# Mutating a minibinder against a YcgL domain

The target is the YcgL domain-containing protein GB2207_02177, from unclassified Porticoccaceae.

Target sequence: MKIAGKVLCDIYKTVKKEEMYLYVAREDGTKRVPEALLNQFGTPVLVTTMLLAETKKLARADVVKVMDDIGRQGFYLQMPPPPIPLKEQL

Starting binder: SVVNVSLPGYSVEARIRQLNGPPRPIDVKVEVYKVEDKGKPIFLVDIEFDDGSSTVVPPPANGTKRVIFKALAGIEYDIEARVKEN

Computed backbone of the complex, before any changes:
């Protein structure tokens, strides 16, 4: 299944970690995701499906990099943002 | 909000309802793609909200698909997409 210049993408989360997301092409699912990463990620829960294109907006990611990573390796992993260092709060 | 999209031989309807937050007008851009997969038509209903977020709902031919979508502003939407062969 192919749409020129676009990637049909499923976005998963894990119930155990907030703000960590796994992006895959729907046609492949998680088949191209390393087993060790899937084990660490946990049970994937579908958050949404998105048709990625260069004109789309992602909250904390560059859509072009996401599309490129999915094409090259079959997934893109979005890590949660780093916490604010505690000593900066004093 | 109801958005209708016509394709050769098909009618596509997207119904979008706000689930939380203060009621507001629903302003969306809807594009429908029909692609072939193993000789069968696949429909992709791409819905872009005014905050720039988007989601795809893939209804079956002559069928309905319903999803709950959380947009960037934290507003949740109940989206029902229906495809009918003319």
């Amino acid at each position: 299944m192919k749409i020129a210049g676009k990637v049909l993408c499923d976005i998963y989360k894990t119930v155990k970690k907030e703000e960590m997301y796994l992006y895959v092409a729907r046609e492949d699912g998680t088949k191209r995701v390393p087993e060790a990463l899937l084990n660490q990620f946990g049970t994937p829960v579908l958050v949404t499906t998105m048709l990625l294109a260069e004109t789309k907006k992602l909250a904390r990611a560059d859509v072009v990099k996401v599309m490129d990573d999915i094409g090259r390796q079959g997934f893109y992993l979005q890590m949660p943002p780093p916490p604010i260092p505690l000593k900066e709060q004093l | 909000s109801v958005v209708n999209v016509s394709l050769p031989g098909y009618s596509v309807e997207a119904r979008i309802r706000q689930l939380n937050g203060p009621p507001r007008p629903i302003d969306v851009k809807v594009e429908v793609y029909k692609v072939e997969d193993k000789g069968k038509p696949i429909f992709l209903v791409d819905i872009e909200f005014d905050d720039g977020s988007s989601t795809v709902v893939p209804p079956p031919a002559n069928g309905t698909k319903r999803v709950i979508f959380k947009a960037l502003a934290g507003i949740e939407y109940d989206i029902e997409a229906r495809v009918k062969e003319n």

All structures and binding effects here are computed rather than measured.

## 1. Y33K + D37E + L44V

The binder's Tyr33 rests against target Ile3, Lys6 and Leu51, its Leu44 touches target Leu8, and Asp37 has no steady partner. With these mutations, predicted recognition of the target deteriorates. The mutant cannot be placed reliably. Losing an aromatic ring and shortening a leucine may weaken hydrophobic packing, though the effects can't be separated.

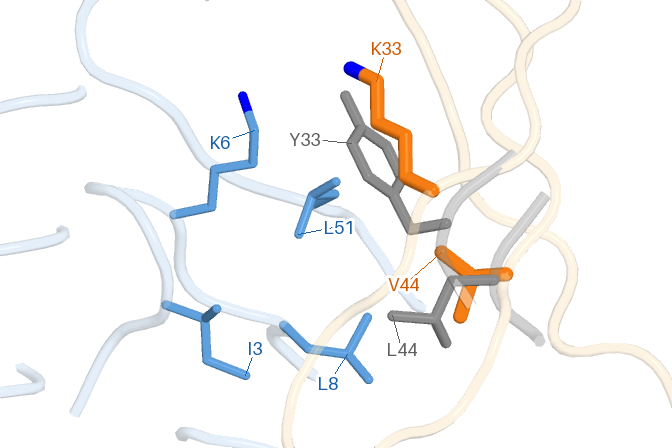
Y33K and L44V near target Ile3, Lys6, Leu8 and Leu51, with old side chains gray, new ones orange and target residues blue. Dashes in these pictures mark polar contacts in a single prediction; the text follows the consensus of the predictions, so the two can differ.

## 2. V35A + D46R + G52A

Binder Val35 packs against target Met1 and Ile3, Asp46 forms a salt bridge with target Lys56, and Gly52 grazes target Lys57. Against the parent sequence, this mutant loses on predicted affinity. Its position is uncertain too. Alanine offers less packing surface than valine, and arginine could repel Lys56, so either might contribute.

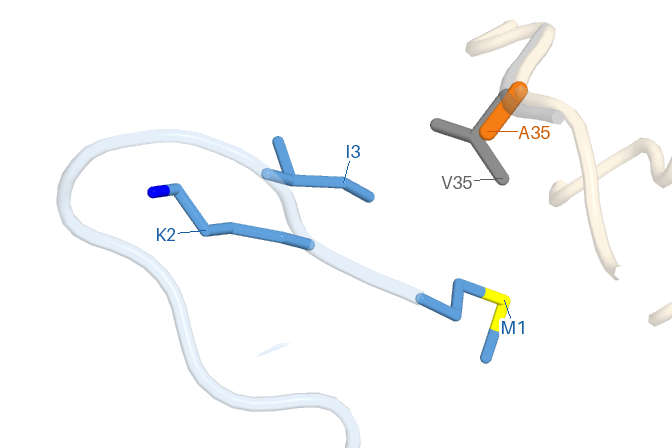
V35A, laid onto the earlier design's pose, near target Met1, Lys2 and Ile3.

## 3. D37K + P58I + K65E + L72Y

Of these binder residues, only the loop's Pro58 reaches the target, brushing Arg26. Predicted binding surpasses that of the parent sequence, and all four mutations carry forward.

Ile58 now packs against Arg26, while the other three make no steady contact. Target Lys56 trades its salt bridge with binder Asp46 for a hydrogen bond to the backbone of binder Gly52. Isoleucine may suit the nonpolar stem of the arginine, but no single mutation can take the credit.

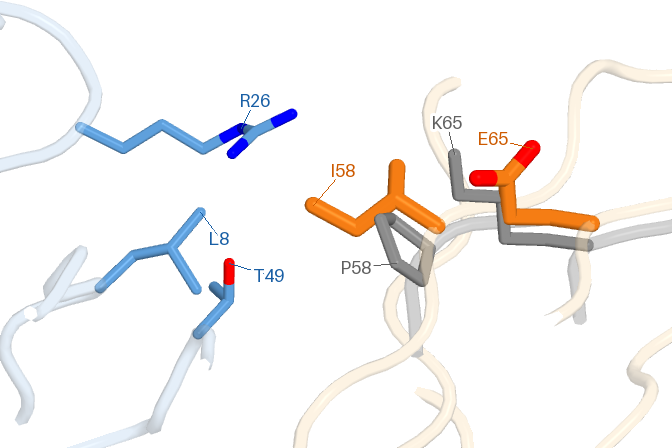
P58I and K65E, with target Leu8, Arg26 and Thr49.

## 4. V35L

Binder Val35, on the third strand, lies against target Met1 and Ile3. The change does not appreciably alter predicted affinity, so valine stays. Leucine touches the same partners, suggesting room for a slightly larger hydrophobic side chain but no reward for it.

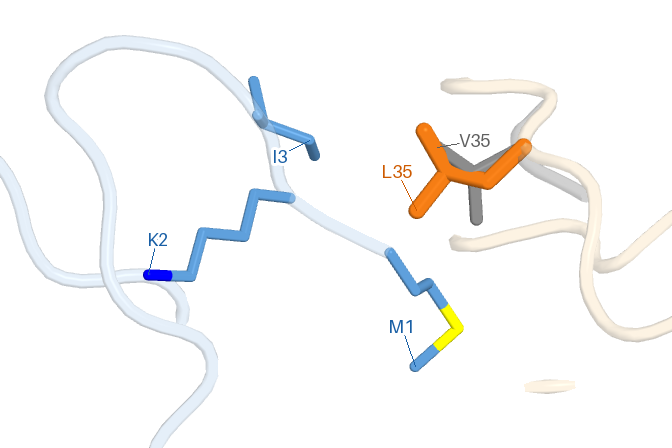
V35L beside target Met1, Lys2 and Ile3.

## 5. S54K

Ser54, on the binder's fifth strand, hydrogen-bonds to target Lys56. With lysine here, predicted recognition deteriorates sharply. No dependable binding arrangement emerges. A long, positive side chain probably fits poorly beside Lys56 and cannot accept its hydrogen bond.

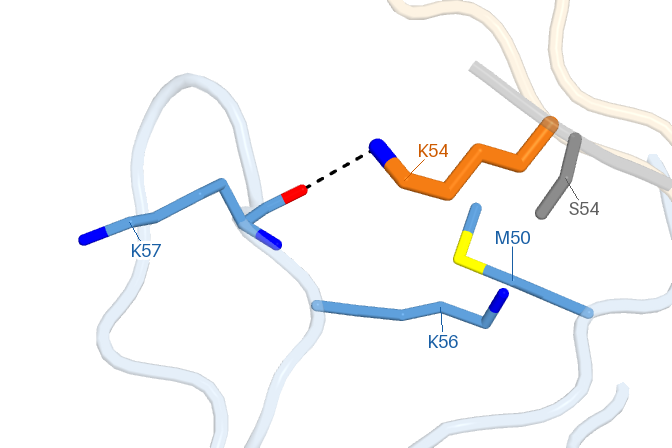
S54K near target Met50, Lys56 and Lys57.

## 6. S54D

The same serine, partner to target Lys56, now becomes negatively charged. The mutant loses heavily to the parent sequence on predicted affinity.

Asp54 does form a salt bridge with Lys56, but the binder's Gly52 loses its backbone hydrogen bond to that lysine. Since both charges fare badly, this spot seems to prefer a small, neutral side chain, perhaps because a charge is costly to strip of water.

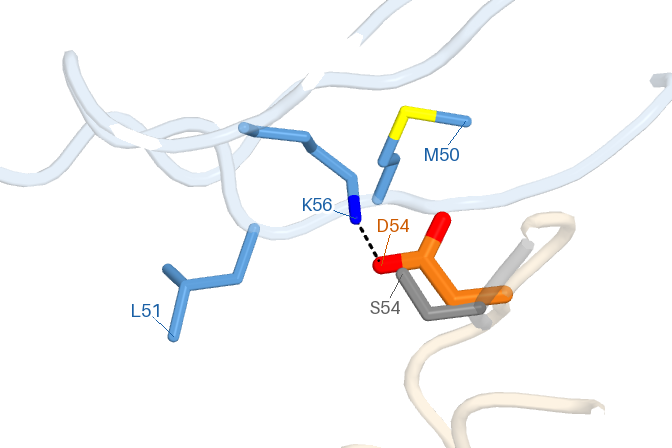
S54D near target Met50, Leu51 and Lys56.

## 7. S53Q + A61P + K84E

Binder Ser53 only skims target Lys56, and Ala61 and Lys84 have no steady contacts. Predicted binding trails far behind the parent sequence's. The mutant has no reliable placement, and the old contacts don't explain why. Proline might constrain the loop unfavorably, but it isn't tested alone.

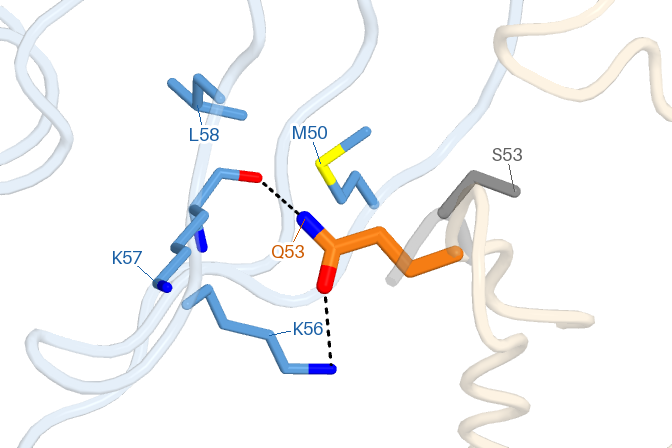
S53Q near target Met50, Lys56, Lys57 and Leu58.

## 8. S53V

This time Ser53, with its faint contact to target Lys56, changes alone. Predicted affinity is essentially unaltered, and serine stays. Val53 makes no steady contact, and Lys56 switches from the binder's Gly52 backbone back to Asp46. The serine hydroxyl appears dispensable.

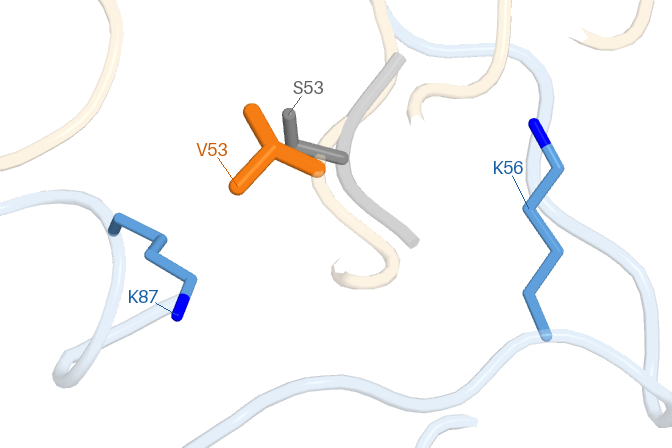
S53V with target Lys56 and Lys87.

## 9. I42V + V56K + F69N

Binder Val56 pairs backbone to backbone with target Thr49 and packs against Leu8, Thr49, Met50 and Leu51. Binder Ile42 touches target Met1, and Phe69 grazes target Thr48. With these mutations, predicted recognition deteriorates greatly. The complex cannot be modelled with confidence. A lysine among those largely hydrophobic neighbors is the likeliest cause, though the other mutations may contribute.

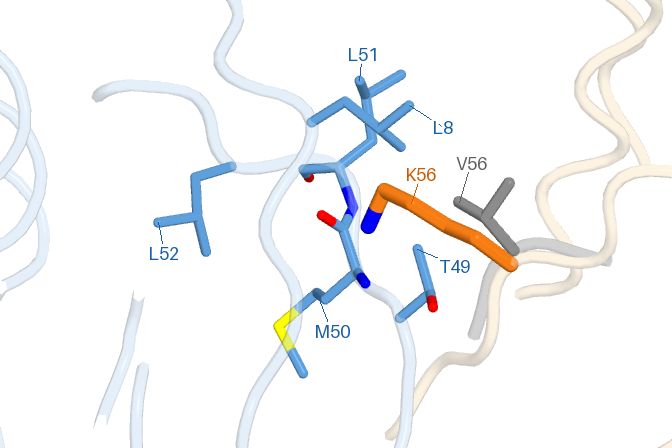
V56K, laid onto the earlier design's pose, near target Leu8, Thr49, Met50, Leu51 and Leu52.

## 10. E76I

Glu76, on the binder's seventh strand, has no steady target contact. This mutant wins on predicted affinity and becomes the parent sequence.

Ile76 makes no contact either, yet the interface shifts. Binder Tyr72 gains a hydrogen bond to the backbone of target Lys57, and Asp46 regains its salt bridge with target Lys56. Meanwhile the Gly52 hydrogen bond disappears, and binder Leu44 and Val56 leave target Leu8. Isoleucine favors strands, so it may act indirectly by steadying the sheet near Tyr72.

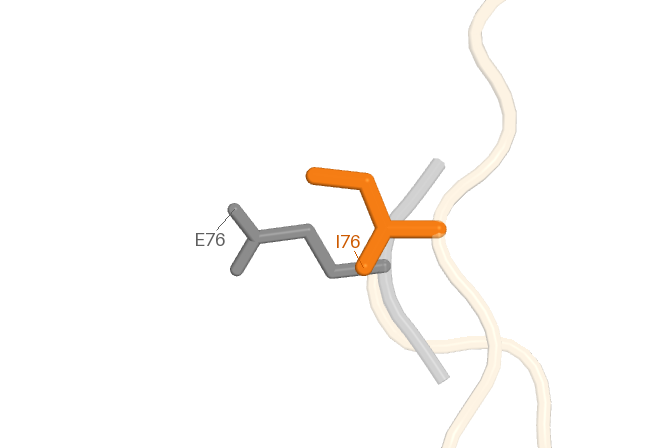
E76I, with no target residue close enough to draw.

## 11. V2T

Val2 sits on the binder's first strand, without a steady target partner. The mutation greatly decreases predicted affinity.

Thr2 also stays clear of the target, but the binder loses the Asp46 salt bridge, the Tyr72 hydrogen bond and Phe69's packing on target Thr48. Binder Leu44 and Val56 return to target Leu8, and Val56 to Leu51. A polar group may disturb the binder's own packing, though the contacts don't reveal how.

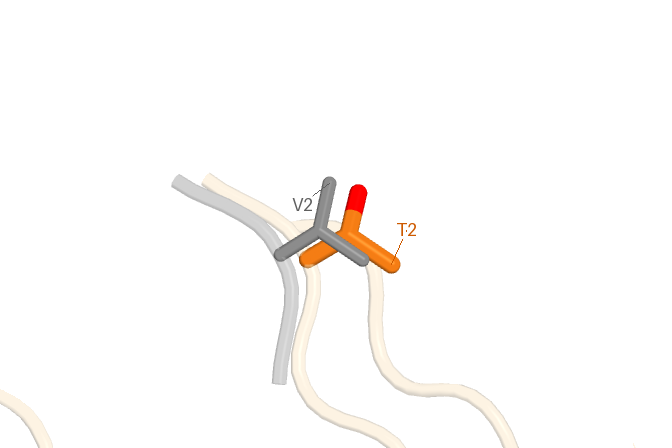
V2T, with no target residue near enough to show.

## 12. G63S

Gly63, on the binder's sixth strand, doesn't engage the target. Predicted binding resembles that of the parent sequence, which keeps glycine. Serine finds no partner either, and its small side chain seems easily accommodated.

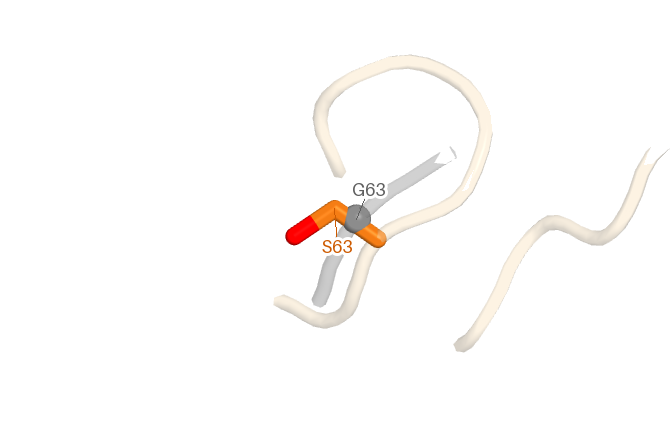
G63S, with no target residue within drawing range.

## 13. D27R

Asp27 lies in a binder loop with no steady target contact. After this charge reversal, predicted recognition continues much as before, so aspartate stays. Arg27 is also unpartnered, which likely explains why its charge matters little.

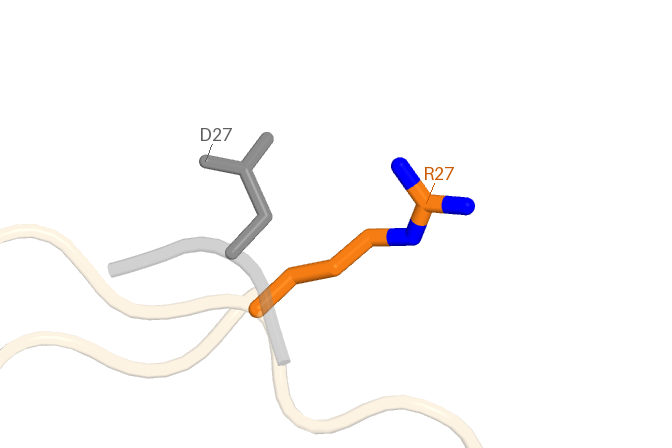
D27R, with no target residue close enough to appear.

## 14. Y72A

The binder's Tyr72 hydrogen-bonds to the backbone of target Lys57 and packs against Leu58 and Ala59 in the same loop. The mutant loses to the parent sequence on predicted affinity by a wide margin.

Ala72 holds none of these contacts. Binder Val56 picks up target Leu8 and Leu51, and Ile58 picks up target Arg26, without compensating. Tyrosine's broad ring and hydroxyl apparently make it an important anchor.

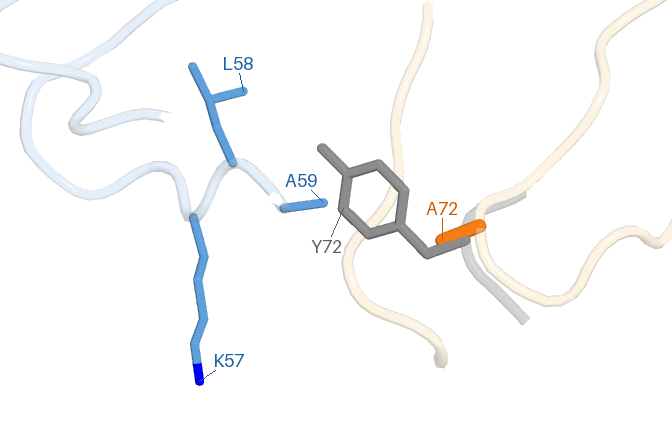
Y72A beside target Lys57, Leu58 and Ala59.

## 15. V56I

Binder Val56 now packs against target Thr49 and Met50 while keeping its backbone bond to Thr49. With one extra carbon, predicted binding falls far behind the parent sequence's.

Ile56 retains its Thr49 contacts but touches Leu8 and Leu51 instead of Met50, and binder Phe69 leaves target Thr48. The added bulk may shift how the strands meet, so size seems to matter here as well as hydrophobicity.

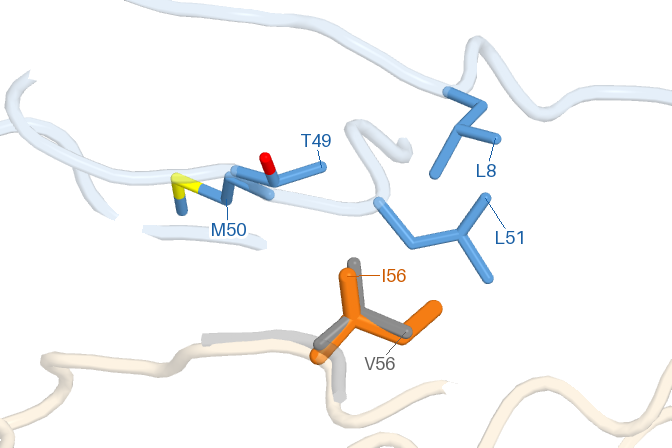
V56I among target Leu8, Thr49, Met50 and Leu51.

## 16. R15T + F69H + A73D

Binder Phe69 packs against target Thr48, while Arg15 and Ala73 have no steady contacts. Together these mutations increase predicted affinity, and all are kept.

None of the new residues steadily touches the target, although binder Asp46 gains packing against target Leu51. A more negative binder might suit this lysine-rich site, but the contacts don't settle the cause.

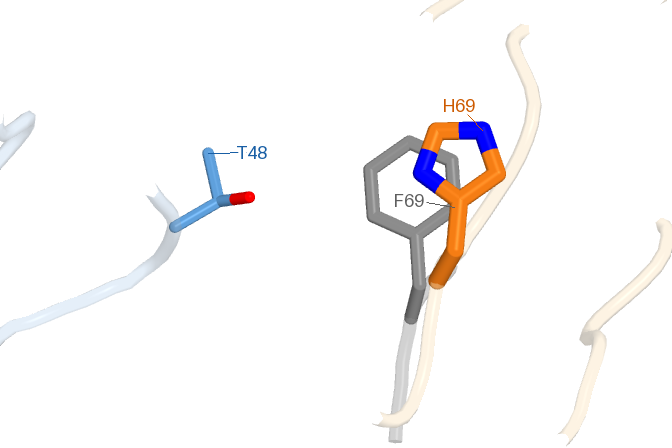
F69H near target Thr48.

## What this target wants

The last mutant is the best overall, with a confidently modelled interface and far better predicted binding than the start. It carries R15T + D37K + P58I + K65E + F69H + L72Y + A73D + E76I.

Final binder: SVVNVSLPGYSVEATIRQLNGPPRPIDVKVEVYKVEKKGKPIFLVDIEFDDGSSTVVIPPANGTERVIHKAYDGIIYDIEARVKEN

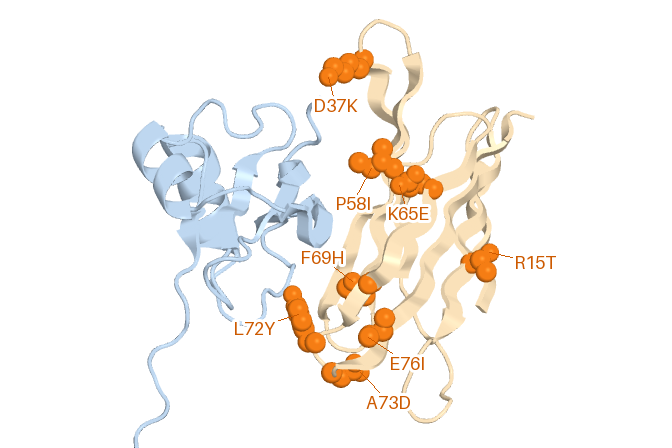
The final complex, with the target pale blue, the binder pale orange and side chains that differ from the start as orange spheres.

The predictions favor a binder strand laid along the target's Thr48–Leu51 strand. Binder Thr55 hydrogen-bonds to Thr48 and the Thr49 backbone, and a compact valine at 56 pairs with Thr49 and packs against Met50.

Nearby, they favor hydrophobic cover: binder Tyr33 on target Ile3, Lys6 and Leu51, valine or leucine at 35 on Met1 and Ile3, Ile42 and Leu44 on Met1, and Ile58 on Leu8. Of these positions, only 35 is tested alone.

At the target's Lys56–Ala59 loop, the favored partners are an acidic Asp46, a small, neutral Ser54 and an aromatic, hydrogen-bonding Tyr72. Away from the interface, hydrophobic Val2 and Ile76 are preferred.

The predictions argue against a charge at binder position 54, even one that makes a salt bridge, and against enlarging Val56, trimming Tyr72 or making Val2 polar.